Engineer: The target is a DUF2188 domain-containing protein from Alphaproteobacteria: MTARYMVGIKTNGKTSSVTVDAEDALIAALKAKQMNPAAAITYVRKHNVRGDRRHPHLEVSRDEPASTRRR

The starting antibody Fv is: VH: QVQLVQSGAEVKKPGASVKVSCKAFGYTSTNAFIHWVRQAPGQGLEWVGWIFIEDGITKYAQKFQGRVTMTRDTSISTAYMELSRLRSDDTAVYYCARLEFSKGTTAMDVWGQGTMVTVSS VL: DIQMTQSPSSVSASVGDRVTIACRASQDISNFLNWYQQRPGKAPQLLIYAASNLQSGVPSRFSGSGSGTDFTLTINSLQPEDFATYYCQQIYGRPVTFGGGTKLEIK

Predicted structure:
């Protein structure tokens, strides 16, 4: 049904990410864009229900811009 | 400035397969979807599926599941749609269309010119 | 599947007229509703995205409104190039679906 996604966003040169629940990567990106209308979507990645620490994915200090990010 | 150019028209017999290509010019991001949409003569638009270019993951409309395969080759900026076991009601113009969020749009903002696929016995 | 119902299926109008086209979703799709114009023999072209945002290069006589299930495309002061078929599209859920189209013809 739905899954949790981490969506990279960039606004005025500053990078961050948000976590959204969505049916797929496309819907996740659309929801993130709706929440942040001025932001550019830089990536969409499925947030695993195990193996990744939850909520730390929202830490913007990790480089979420297009160059380097965890998969 | 981004353009999508599709392969030429195809005439096929029932039971055959067709592979349509969609080459992007001016393409600057793999964080984009290529959608495939078809239009039977005199009819409306019907979504076939999409491929996310960065990772090659696909989603298909249920009615095409098992008959359609979408692929891409990022080295030549080209997406493909292959439809198998063709039947006469697959006769349509097949469009590719790009959706790229980094431009601020949430829609298919660039379309290929369309590829007519005619399936006749 | 999310069904998109457009009305009317066709409309006859004159240059200078104001035309309103309706699109209804079978469930709440928030503002994930797009409008496309298709001239005869051409590929569709994006007019409006996210219900009300005008695509770059599209004339300001086009506007969109609505959210949830009920959406409207309005064309003010019709021009000769506006006689075409118009499609709404939801991108909220899978499959992506289009309305049946509204053919706008010259009276």
């Amino acid at each position: 049904m739905t899954a949790r996604y981490m969506v990279g966003i960039k606004t005025n040169g500053k990078t961050s990410s948000v976590t959204v629940d969505a049916e797929d990567a496309l819907i996740a990106a659309l929801k993130a864009k709706q929440m942040n209308p001025a932001a550019a979507i830089t990536y969409v990645r499925k947030h695993n229900v195990r193996g990744d620490r939850r909520h730390p994915h929202l830490e913007v200090s990790r480089d979420e811009p297009a160059s380097t990010r965890r998969r | 400035q981004v353009q999508l150019v599709q392969s030429g028209a195809e005439v096929k017999k029932p039971g055959a397969s067709v592979k349509v290509s969609c080459k992007a010019f001016g393409y600057t991001s793999t964080n984009a979807f290529i959608h495939w949409v078809r239009q039977a003569p005199g009819q409306g638009l019907e979504w076939v599926g999409w491929i996310f270019i960065e990772d090659g993951i696909t989603k298909y409309a249920q009615k095409f599941q098992g008959r359609v395969t979408m692929t891409r080759d990022t080295s030549i900026s080209t997406a493909y749609m292959e439809l198998s076991r063709l039947r006469s009601d697959d006769t349509a113009v097949y469009y590719c269309a790009r959706l790229e969020f980094s431009k601020g749009t949430t829609a298919m903002d660039v379309w290929g010119q369309g590829t007519m696929v005619t399936v006749s016995s | 599947d999310i069904q998109m119902t457009q009305s009317p299926s066709s409309v006859s109008a004159s240059v200078g007229d104001r035309v309103t086209i309706a699109c209804r979703a079978s469930q709440d799709i928030s503002n994930f509703l797009n409008w496309y114009q298709q001239r005869p023999g051409k590929a569709p072209q994006l007019l409006i995205y996210a219900a009300s945002n005008l695509q770059s290069g599209v004339p300001s006589r086009f506007s969109g409104s609505g959210s949830g299930t009920d959406f409207t495309l309005t064309i003010n002061s019709l021009q000769p190039e506006d006689f075409a078929t118009y499609y709404c599209q939801q991108i909220y859920g899978r499959p992506v679906t289009f309305g049946g189209g509204t053919k706008l013809e010259i009276k």

All structures and binding outcomes here are computed predictions, not measurements.

Numbering each chain sequentially, with HC and LC marking the antibody's heavy and light chains, what does LC F32Q do?

Analyst: LC F32, in CDR-L1, rests against target L30 and Q34. Predicted binding is about the same, so the starting design remains the current lead. Glutamine keeps only the target L30 contact, but the pose shifts and HC N31 reaches target Y43 and V44, perhaps offsetting the loss.

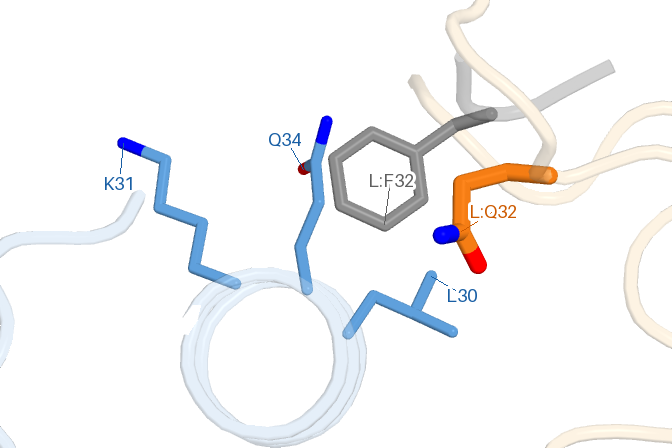
LC F32Q beside target L30, K31 and Q34, with the old side chain gray, the new one orange and target residues blue. Throughout, dashed lines are the polar contacts of just the one model drawn; the discussion ignores those that don't recur across predictions.

Engineer: What about HC F101I + LC R94H?

Analyst: HC F101, in CDR-H3, touches target L26, A29, L30 and I41, while LC R94, in CDR-L3, forms a salt bridge with target D24. This candidate is predicted to bind much like the current lead and is set aside. In a shifted pose, isoleucine lies on target strand residues I41, Y43 and V44. Histidine hydrogen-bonds to target D24 and touches L26 and I27. Gains and losses may cancel.

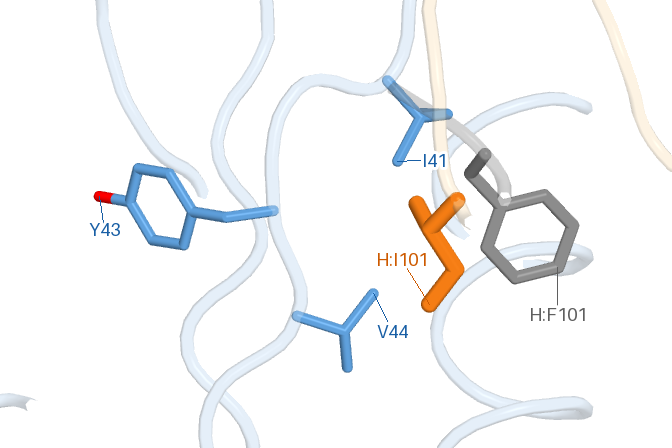
HC F101I with target I41, Y43 and V44, the old binder overlaid on the new pose.

Engineer: How does HC E54D + LC F32Q fare?

Analyst: HC E54, in CDR-H2, has no steady target contact, and LC F32 meets target L30 and Q34. Predicted binding hardly changes, so neither substitution is kept. The pose moves, with aspartate just grazing target V44 and glutamine again retaining L30. The shorter acid is probably too peripheral to matter.

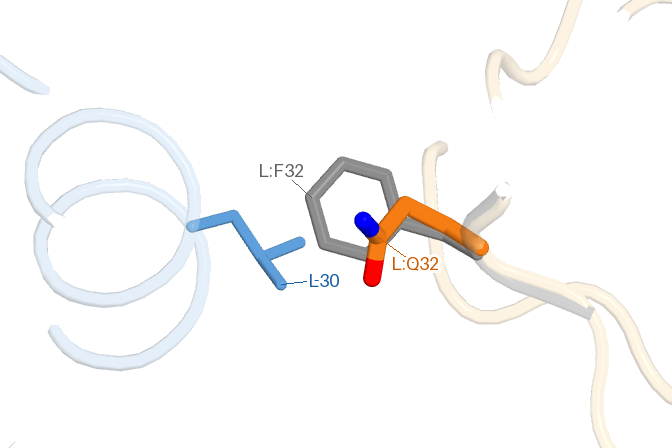
LC F32Q with target L30, the old binder overlaid on the new pose.

Engineer: And LC F32Y?

Analyst: This adds a hydroxyl to the ring lying against target L30 and Q34. The candidate is predicted to bind about as well as the current lead, which stays. Its pose is uncertain, so contacts cannot explain the result.

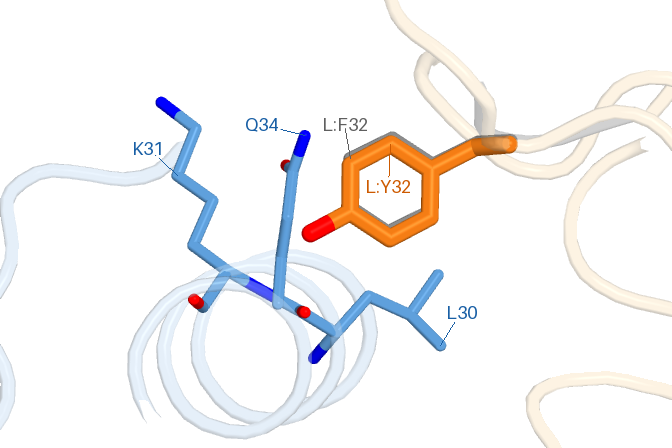
LC F32Y with target L30, K31 and Q34, the variant overlaid on the earlier design's pose.

Engineer: What happens with LC F32L?

Analyst: The same ring, touching target L30 and Q34, becomes a smaller aliphatic group. Predicted binding stays level, and phenylalanine is retained. Leucine holds target L30 while a shift brings HC N31 to target Y43 and V44. An aromatic ring seems dispensable here.

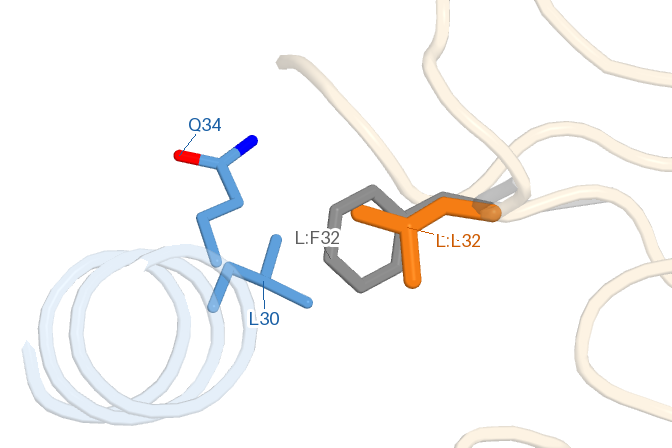
LC F32L with target L30 and Q34, the old binder overlaid on the new pose.

Engineer: What does HC F101I do alone?

Analyst: The phenylalanine contacts target L26, A29 and L30 on the helix, plus I41. With isoleucine, the candidate is predicted to bind better and becomes the current lead. The new side chain sits on target I41 and V44. As the pose adjusts, HC N31 touches target Y43 and hydrogen-bonds to the V44 backbone, and HC F52 meets target A25. A compact, branched hydrophobe may fit the strand more comfortably. The comparison also suggests that LC R94H cancels this benefit in the earlier pair, possibly by removing the salt bridge.

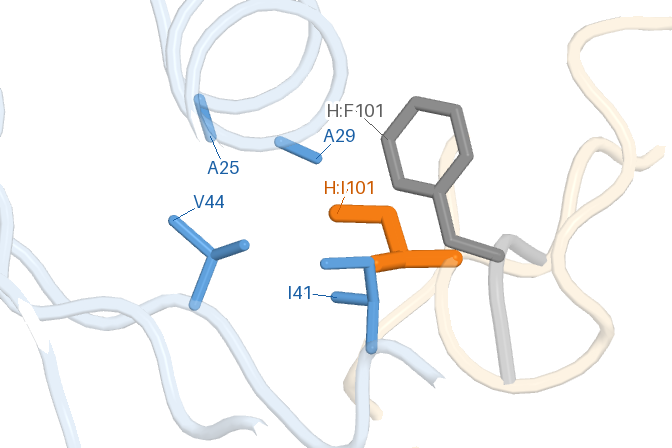
HC F101I with target A25, A29, I41 and V44, the old binder overlaid on the new pose.

Engineer: How about HC T106Q?

Analyst: HC T106, in CDR-H3, leans on target L30. There is no clear change in predicted binding, so threonine stays. Glutamine preserves that contact, although the hydrogen bond from LC S30 to target Q34 disappears. The extra length apparently adds little.

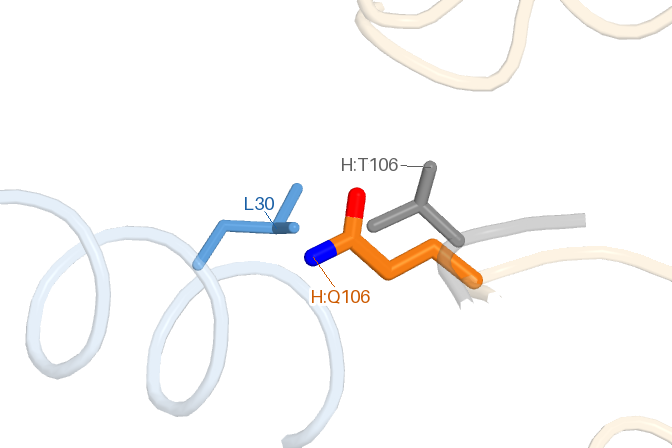
HC T106Q beside target L30.

Engineer: What comes of LC G93S?

Analyst: LC G93, in CDR-L3, makes no lasting contact with the target. The candidate is predicted to bind far better and takes over as the current lead. Serine hydrogen-bonds to target loop residue E23. The pose shifts too: HC N31 moves its hydrogen bond from the backbone of target V44 to that of T42, HC F52 moves from target A25 to V44, and HC I101 gains target A29. A small hydroxyl donor likely suits the acidic loop, and replacing glycine may also steady CDR-L3.

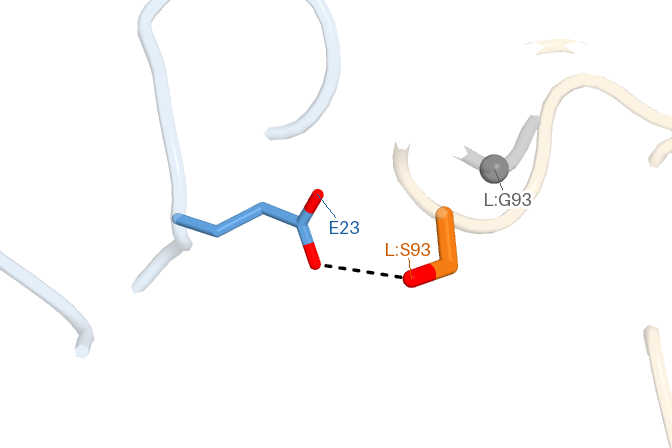
LC G93S beside target E23.

Engineer: And HC T106A?

Analyst: In the current lead, HC T106 touches target L30 and K33. Predicted binding is far worse with alanine, which is dropped. It still meets target L30, and its backbone hydrogen-bonds to Q34, but the altered pose loses contacts with target A25, T42 and V44. Since glutamine is tolerated in the earlier background, this position may need more bulk than a methyl group.

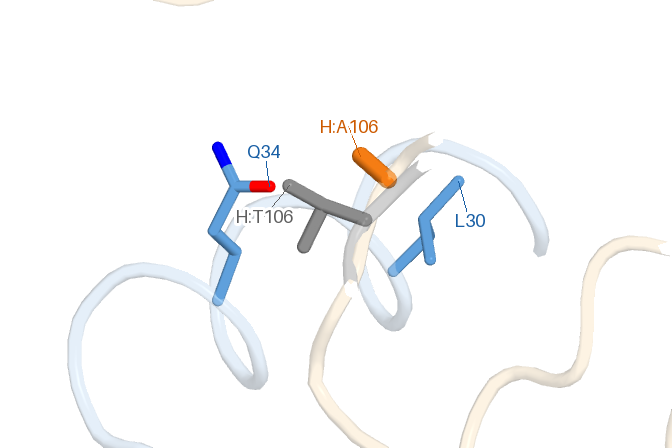
HC T106A with target L30 and Q34, the old binder overlaid on the new pose.

Engineer: What about HC I57V + LC V96I?

Analyst: Neither HC I57, in CDR-H2, nor LC V96, in CDR-L3, consistently touches the target. This candidate is predicted to bind better, so both substitutions join the current lead. HC V57 remains out of contact, LC I96 brushes target L26, and LC R94 gains packing against target E23. Subtle repacking may help, but these contacts explain little, and neither substitution can take the credit alone.

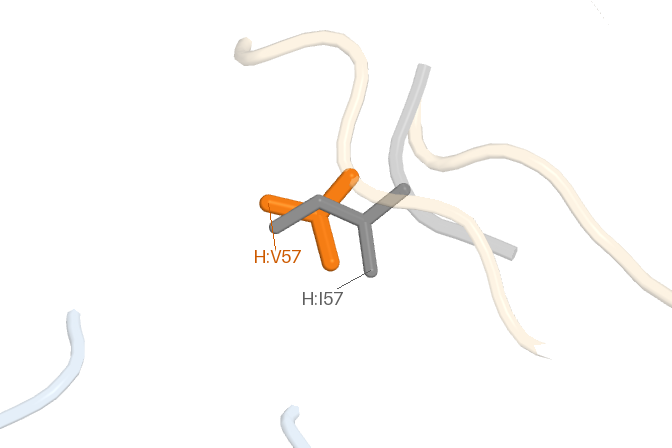
HC I57V, with no target residue near enough to be drawn.

Engineer: How does HC L99D fare?

Analyst: HC L99, in CDR-H3, lies against target L26. The aspartate candidate is predicted to bind far worse, leaving the current lead in place. No reliable pose emerges, but burying a charge beside a hydrophobic helix face would plausibly be costly.

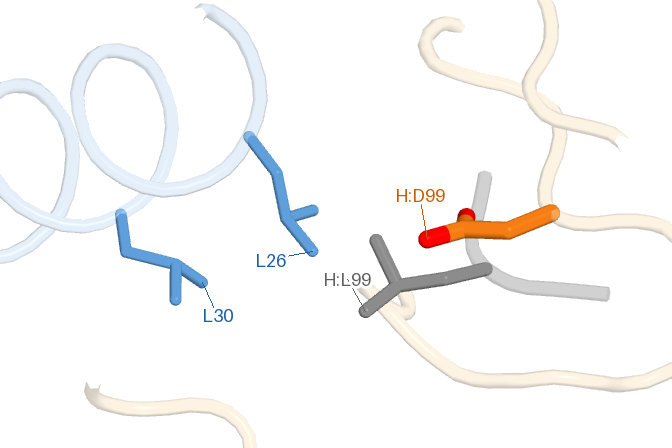
HC L99D with target L26 and L30.

Engineer: What does LC I91R + LC R94K do?

Analyst: In CDR-L3, LC I91 covers target L26 and L30, while LC R94 hydrogen-bonds with target E23 and forms the salt bridge to D24. Predicted binding is much worse, and the pair is discarded. The pose is too uncertain to assign new contacts. Arginine may put charge on a nonpolar patch, and lysine may hold the acidic loop less well, but their effects cannot be separated.

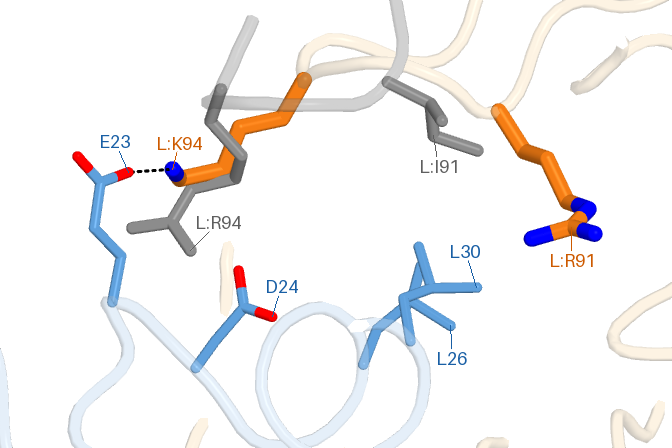
LC I91R + LC R94K with target E23, D24, L26 and L30.

Engineer: And LC S93D?

Analyst: LC S93 hydrogen-bonds to target E23. With aspartate, the antibody is predicted to bind far worse, so serine stays. That bond vanishes, aspartate only skims target I27, and the shifted pose loses contacts with target D24, K33 and T42. Repulsion from the acidic loop is the likely cause, consistent with serine's advantage as a donor.

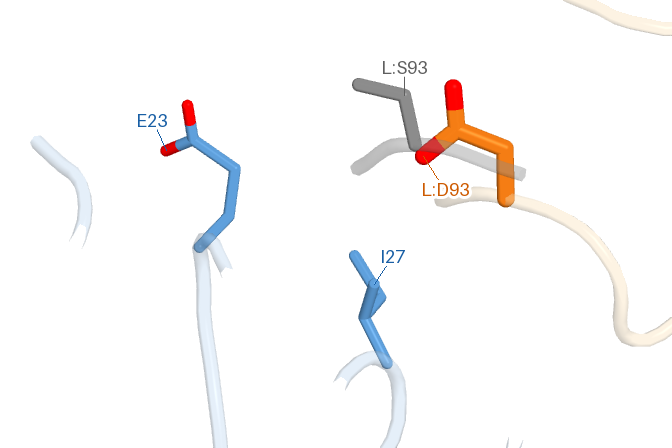
LC S93D with target E23 and I27.

Engineer: What happens with HC F33M?

Analyst: HC F33, in CDR-H1, sits against target A25 and L26. Far worse binding is predicted, and the current lead stands. Methionine keeps only target L26, and as the pose moves, LC I91 loses target L26 and LC S93 loses its bond to target E23. The rigid ring may seat the helix in a way a flexible chain cannot.

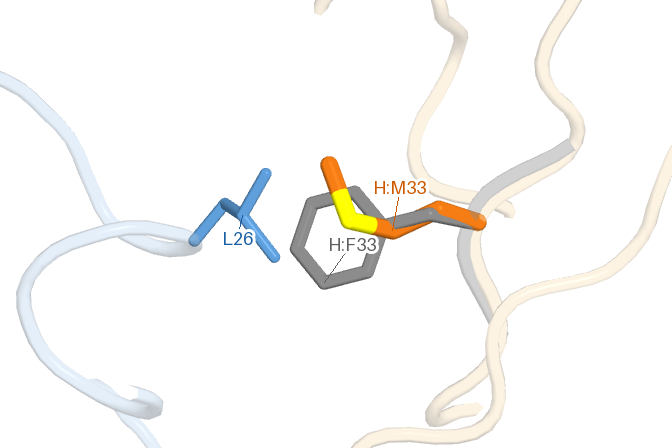
HC F33M with target L26, the old binder overlaid on the new pose.

Engineer: How about HC F52W + LC N31I?

Analyst: HC F52, in CDR-H2, touches target V44, and LC N31, in CDR-L1, hydrogen-bonds to target Q34. This candidate is predicted to bind much worse and is not kept. Tryptophan spans target A25 and V44, isoleucine finds no steady partner, and the shifted pose separates HC N31 from target T42 and HC L99 from target L26. The added bulk, the lost hydrogen bond to target Q34, or both could be responsible.

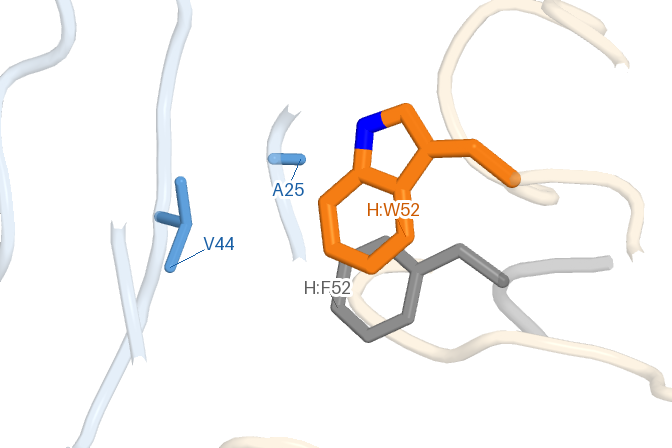
HC F52W with target A25 and V44.

Engineer: Which design comes out best overall?

Analyst: The one carrying HC I57V + HC F101I + LC G93S + LC V96I, which has a confidently modelled interface and is predicted to bind far better than the start: VH: QVQLVQSGAEVKKPGASVKVSCKAFGYTSTNAFIHWVRQAPGQGLEWVGWIFIEDGVTKYAQKFQGRVTMTRDTSISTAYMELSRLRSDDTAVYYCARLEISKGTTAMDVWGQGTMVTVSS VL: DIQMTQSPSSVSASVGDRVTIACRASQDISNFLNWYQQRPGKAPQLLIYAASNLQSGVPSRFSGSGSGTDFTLTINSLQPEDFATYYCQQIYSRPITFGGGTKLEIK

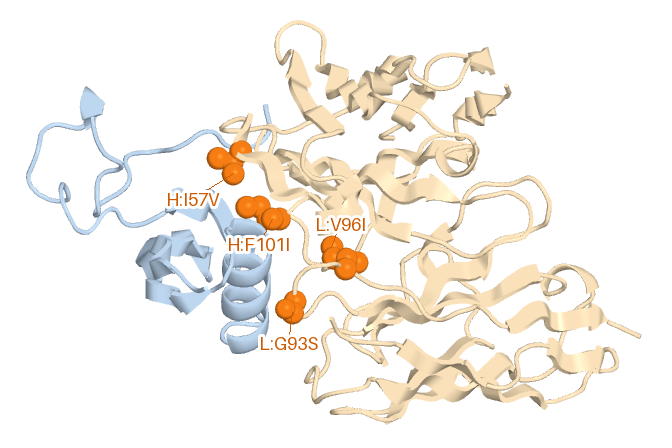
The whole final complex, with the target pale blue, the binder pale orange and side chains that differ from the start as orange spheres.

Engineer: What does this target want from a binder?

Analyst: The predictions favor hydrophobic cover for target helix residues A25, L26 and L30, using an aromatic ring at HC F33 and aliphatic chains at HC L99 and LC I91. Toward target I41 and V44, they prefer branched HC I101 to phenylalanine, with HC F52 alongside. The target's acidic E23 and D24 pair well with a small donor at LC S93 and the positive charge of LC R94.

Other modelled contacts are untested by substitution, including HC W50 on target D24 and L26, HC N31 on the target T42 backbone, and HC Y27, S29, E100 and S102 around target R70. LC F32 appears permissive, at least in the starting design.

The predictions argue against charge on the hydrophobic helix face, an acid opposite target E23, methionine in place of HC F33, and trimming HC T106 to alanine. They also disfavor enlarging HC F52 while removing the polar group of LC N31.